A glutamate in a surface loop of cytidine deaminase marks the site studied here, offering a hydrogen bond to a tyrosine on a minibinder of 86 residues. All structures and binding outcomes below are computed, not measured.

Target sequence: MEDLLLMAREASRRAYAPYSGIRVGAAVLTEKGAFPGANVENASYGLTVCAERVAVFKAIYAGAREIRAVAVYSDDVFPLPCGACLQVISEFGSPETTILVAGRGLSRTFTLRELLPHPFPGEGPDQEAQEEQGDGVDGGREEEG

Starting binder: GEEDERLLARAARVILRHARQNGYLYASYMSALQALSDPEFQALRDRYARRQGIPPNEVFKRVLNIVSVDPEAARRMVAELPEEEQ

The predicted pose of the binder on its target:
């Protein structure tokens, strides 16, 4: 994991952030290796792409399909990932995916579940449906979901 | 002084508002970018910057770090602000 943070730190130096001055780097670890990214700001702020998404998009283009860990680094701030980036990570990760965040002398490790407990699902969030019941008794309530 | 601390807390409240409006558990870089275009945040940032003699962008980074490093402490600091009138 220290190597992934180092990759994220190096990536942060390639950020394009003339509007906020906040440079963020990310690195995603996949079954095909690690891929770095850095934020690319736009004058229309909604068109900005966060470092994590740049890294994910590069990994997917290279053929990766499974995100095992993500590191995010900034010298400028403590770069907690935004919800859009967490949602994109969740498409290819799992609730146990490790997310390392470092910046300004602070380092924290999270799971994806801790930061995005209820992603937008194709099948619905699964955890609060633990009622198990079962019973299928009636049948259909068993949409696990 | 105390006026300056209150300006920072009010600026943090604006960033936290954008995060809440987007449904995020934590304020993030994108919430802060939304706040950069918010006139309320701009006015608070610029007033603090003039009072402290530092660039407005340094104030922005400082406020973002207040809300991201310890989110619970930031929420308590904001909760202690005088109530806003409508």
């Amino acid at each position: 994991m220290e190597d992934l943070l180092l990759m994220a730190r190096e990536a942060s130096r390639r950020a394009y952030a003339p509007y906020s001055g906040i440079r963020v780097g990310a690195a995603v670890l996949t079954e095909k290796g690690a891929f770095p990214g850095a934020n690319v700001e736009n004058a229309s702020y909604g068109l900005t792409v966060c470092a994590e998404r740049v890294a994910v998009f590069k990994a997917i283009y290279a053929g990766a399909r499974e995100i095992r860990a993500v590191a995010v680094y900034s010298d400028d701030v403590f770069p907690l990932p935004c919800g859009a980036c967490l949602q994109v990570i969740s498409e290819f990760g799992s609730p146990e995916t490790t997310i390392l965040v470092a910046g300004r002398g602070l380092s924290r490790t999270f799971t994806l579940r801790e930061l995005l407990p209820h992603p937008f699902p194709g099948e619905g969030p699964d955890q609060e449906a633990q009622e198990e019941q079962g019973d299928g008794v009636d049948g259909g309530r068993e949409e696990e979901g | 002084g105390e006026e300056d601390e209150r300006l920072l807390a009010r600026a943090a409240r604006v960033i936290l508002r954008h995060a809440r409006q987007n449904g995020y558990l934590y304020a993030s870089y994108m919430s802060a970018l939304q706040a950069l275009s918010d006139p309320e945040f701009q006015a608070l940032r610029d007033r603090y910057a003039r009072r402290q003699g530092i660039p407005p962008n340094e104030v922005f980074k400082r406020v973002l770090n207040i809300v991201s490093v310890d989110p619970e402490a930031a929420r308590r600091m904001v909760a202690e602000l005088p109530e806003e009138e409508q």

That tyrosine is Y29, in the binder's helix 2. It hydrogen-bonds to target E41 and N39 and nestles against target I22, T48 and C50. The binder loop before it lies along target L80, C82, G83, L115 and P117, while helix 4 spans the target loops around S20 and D76. Each variant is built on the best design so far, called the reference, and compared with it.

The S37I variant is predicted to bind about as well as the starting design. In helix 2, serine only grazes target Y45, whereas isoleucine rests against it. The added nonpolar contact brings no evident benefit, so serine stays.

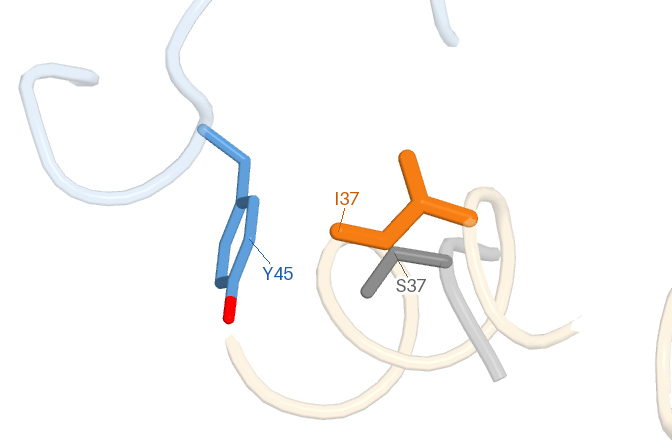
S37I beside target Y45, with the old side chain gray, the new one orange and the target blue. Here and below, any dashes link polar atoms that lie close in one sampled model; some don't hold up in repeat predictions, and the text doesn't count them.

For L25P, predicted affinity is flat. The loop leucine leans on target P117, while proline makes no lasting contact, although binder Y26 gains a hydrogen bond to the backbone of target P81. Either the changes offset each other or the P117 contact matters little. Leucine remains.

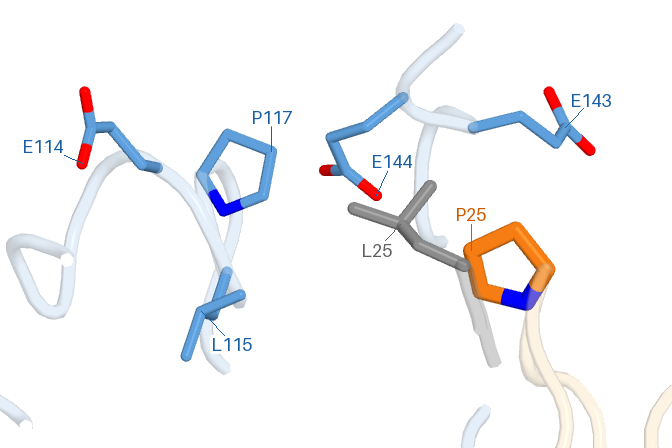
L25P with nearby target residues including E114, L115 and P117.

Benchmarked against the reference, Y29W ranks lower for predicted binding. The variant cannot be placed reliably on the target, so its contacts are unknown. Tryptophan is bulkier and lacks the hydroxyl suited to target N39 and E41, which plausibly makes it a poorer fit. Tyrosine is retained.

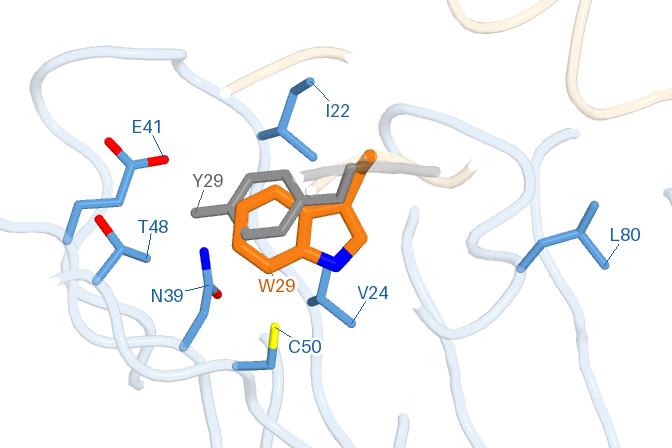
Y29W among target residues including I22, N39, E41, T48 and C50.

With Y24E/V69I, the computed result is a gain in binding over the reference. In the loop, tyrosine's packing against target G83 gives way to a hydrogen bond from glutamate to that residue's backbone. In helix 4, valine scarcely reaches target F78 and L106, but the larger isoleucine settles against both hydrophobic side chains. Either mutation could be responsible, and both enter the reference.

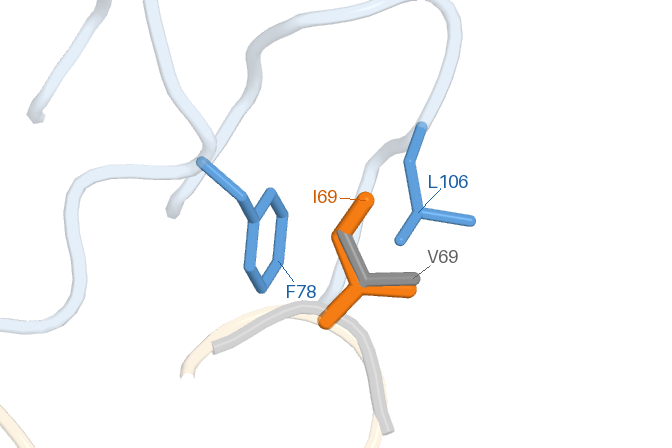
V69I next to target F78 and L106.

Relative to this reference, L25W seems to leave modelled complex formation unaffected. Tryptophan trades leucine's contact with target P117 for a hydrogen bond to the backbone of target E114. The exchange appears even and is not adopted.

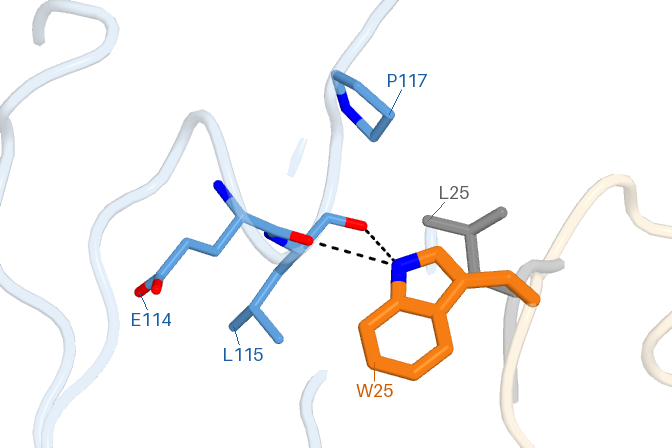
L25W alongside target E114, L115 and P117.

The verdict on M30P is worsened predicted binding. Methionine in helix 2 touches target T48, C50 and C82, while proline keeps the cysteines but loses T48. Shorter reach may explain the drop, as may proline's tendency to strain a helix. Methionine stays.

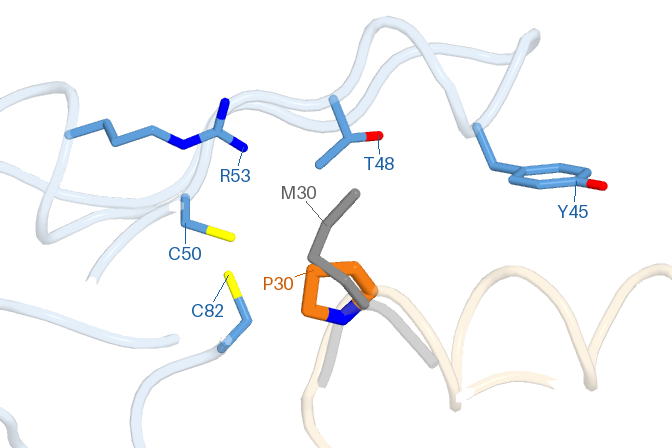
M30P with target Y45, T48, C50, R53 and C82.

The K61N variant is expected to bind far worse and is set aside. From helix 4, lysine lies along target G21, I22 and D76, hydrogen-bonding to the G21 backbone and forming a salt bridge with D76. No dependable bound arrangement emerges with asparagine, which probably lacks the length and charge to serve here.

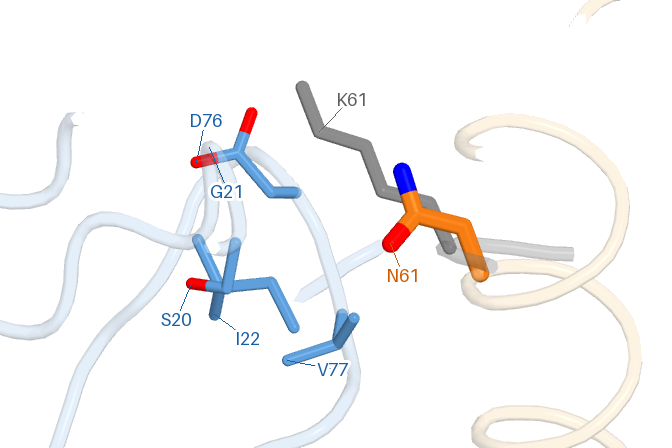
K61N near target S20, G21, I22, D76 and V77.

For S28N, predicted affinity goes up. Both serine and asparagine sit against target C82, but binder E24 now also packs against target G83. Asparagine may favor a loop shape that fits this stretch more closely, and it joins the reference.

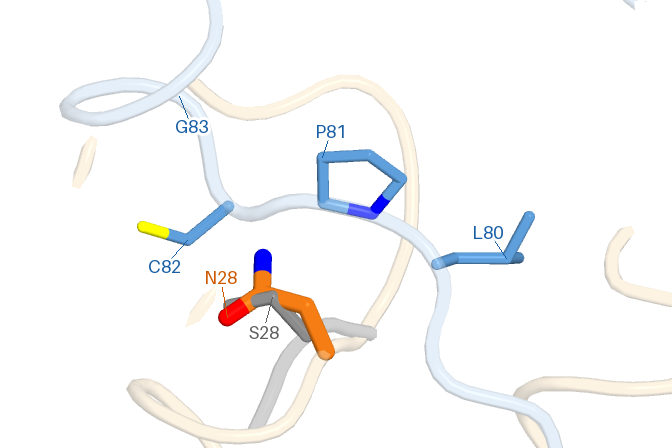
S28N beside target L80, P81, C82 and G83.

Set against the reference, L25M ranks equally for predicted binding. Methionine meets target P117 just as leucine does, and leucine is kept. With proline and tryptophan also tolerated, this loop position looks permissive.

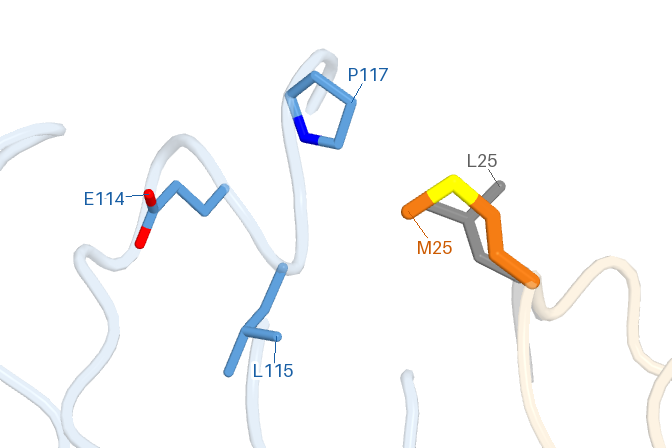
L25M near target E114, L115 and P117.

When P56L is examined, the result is a predicted gain in binding, making it the new reference. Neither residue at this helix 4 position holds a contact with the target. Farther along the helix, however, binder L64 now meets target I22, and binder S68 packs against target F78. Removing proline may let the helix seat differently.

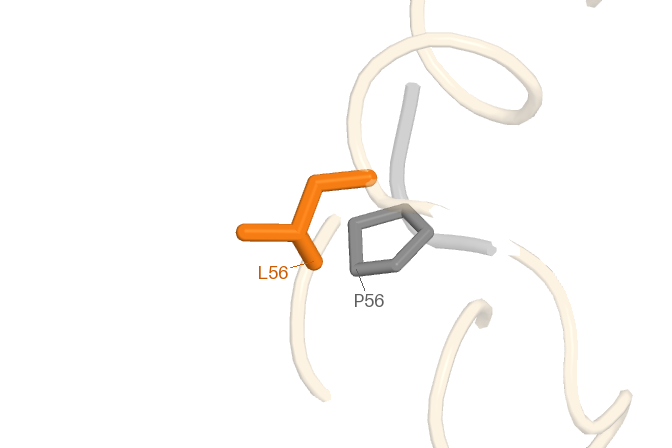
P56L, with no target residue close enough to be drawn.

Relative to the reference, A27M seems to strongly disfavor modelled complex formation, so alanine stays. Both side chains merely brush target L80, and the losses fall on their loop neighbors. Binder E24 no longer packs against target G83, and binder Y26 loses its packing against target L80 and its hydrogen bond to the target P81 backbone. The extra bulk probably distorts the loop.

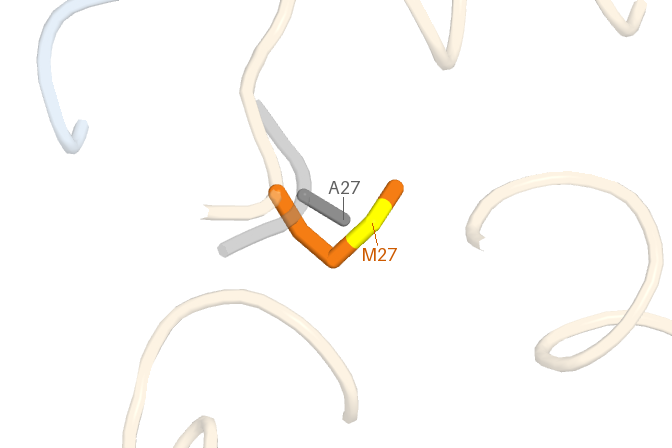
A27M, with no target residue within drawing distance.

The computed verdict on L33F/L36Q is weaker binding, and neither mutation is kept. In helix 2, L33 touches target Y45 and T48, whereas phenylalanine leaves T48 and spreads across target Y19, S20, E41 and Y45. Glutamine gives up L36's contact with target Y45 and only skims target Y19 and S20. Binder Y29 also loses packing against target N39, as does binder L64 against target I22. Crowding by the ring or loss of a hydrophobic leucine could be to blame.

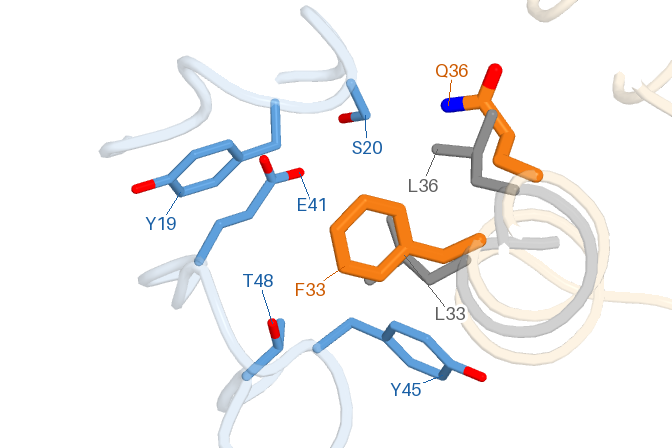
L33F/L36Q amid target Y19, S20, E41, Y45 and T48.

The N28A/S68A variant is predicted to bind far worse and is discarded. In the reference, loop residue N28 rests on target C82, while S68 in helix 4 touches target F78 and hydrogen-bonds to its backbone. The double alanine variant yields no trustworthy placement. Losing either polar side chain might matter, but their effects cannot be separated.

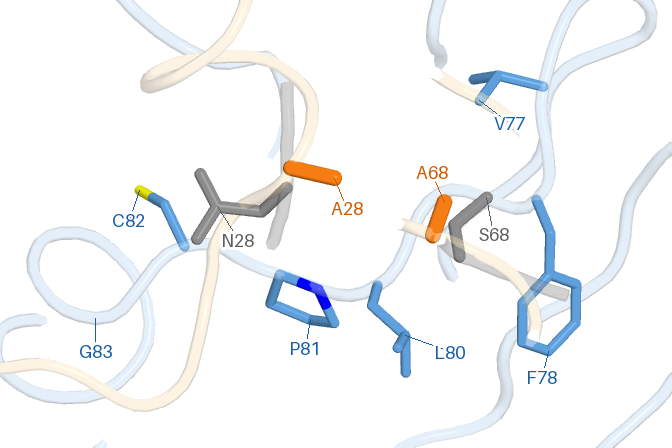
N28A/S68A with target V77, F78, L80, P81, C82 and G83.

For E24T, predicted affinity is sharply down. Glutamate packs against target G83 and hydrogen-bonds to its backbone, while threonine touches target C82 instead. Binder L25 also leaves target P117, though earlier variants lost that contact harmlessly. Since both tyrosine and glutamate reach G83, the short, branched shape of threonine is the likelier problem. Glutamate remains.

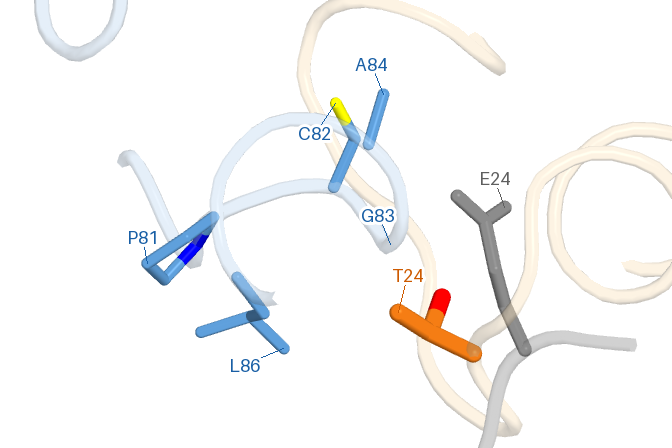
E24T near target P81, C82, G83, A84 and L86.

Compared with the reference, K61R ranks about equally for predicted binding, and lysine is retained. Arginine still lies against target I22 and D76, but without the salt bridge or the contacts with target G21. Binder N28 gains contact with target P81 and binder L33 with target E41, while binder Y26 and L64 release target P81 and I22, respectively. Given the asparagine result, a long, positive side chain seems more important here than any particular bond.

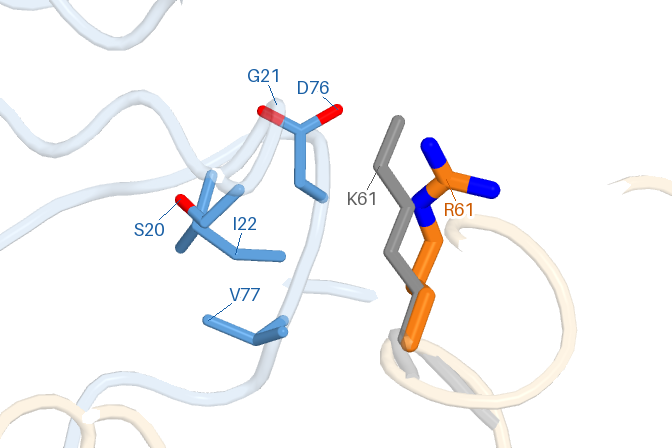
K61R beside target S20, G21, I22, D76 and V77.

With V14I, the computed result is a gain in binding, and the mutation is adopted. Neither side chain at this helix 1 position steadily touches the target. Binder N28 picks up target P81, while binder Y26 loses P81 and binder L64 loses target I22. The same shifts accompany the neutral K61R, so the contacts do not explain the gain.

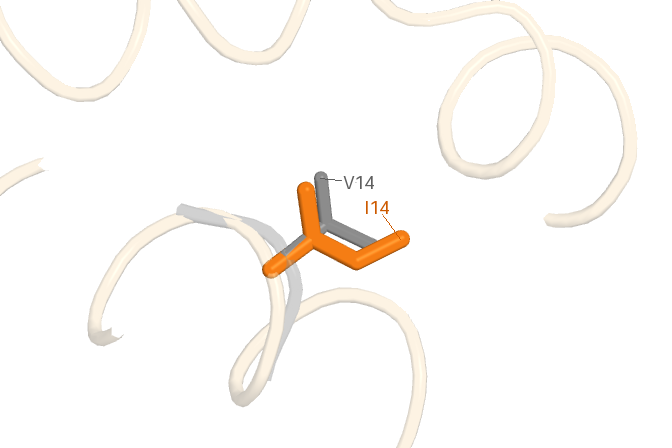
V14I, with no target residue near enough to appear.

This reference is the best design overall. It carries V14I/Y24E/S28N/P56L/V69I and ranks far above the start for predicted binding, with a confidently modelled interface.

Final binder: GEEDERLLARAARIILRHARQNGELYANYMSALQALSDPEFQALRDRYARRQGIPLNEVFKRVLNIVSIDPEAARRMVAELPEEEQ

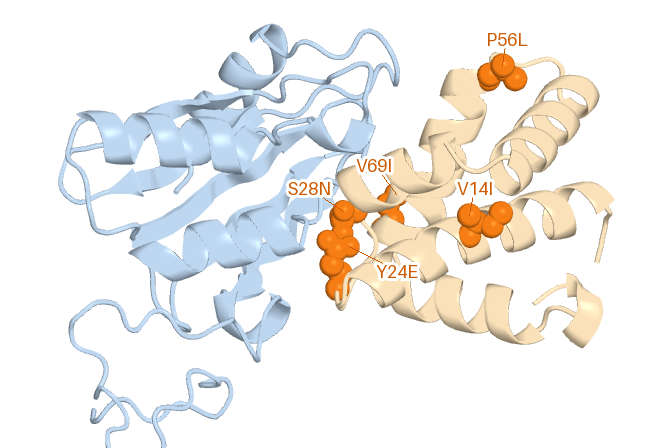
The final complex, with the target pale blue, the binder pale orange and the mutated side chains as orange spheres.

Against this target, the predictions favor a helix 2 with tyrosine at 29 bonding to target N39 and E41, methionine at 30 reaching target T48, C50 and C82, and leucines at 33 and 36 on target Y45. In helix 4, they favor lysine or arginine at 61 beside target D76. Serine at 68 and isoleucine at 69 appear to suit target F78, although each is tested only in a pair. Binder N57, F60, L64 and N65 complete that face but are never varied.

In the binder loop, the preferred residues are glutamate at 24 reaching target G83, a small alanine at 27 and asparagine at 28 against target P81 and C82, with Y26 covering target L80 and L115. Away from the interface, isoleucine at 14 and leucine at 56 help predicted binding, while positions 25 and 37 tolerate the changes tried. The predictions argue against threonine at 24, bulk at 27, tryptophan at 29, proline at 30, a short neutral side chain at 61, and the pairs L33F/L36Q and N28A/S68A.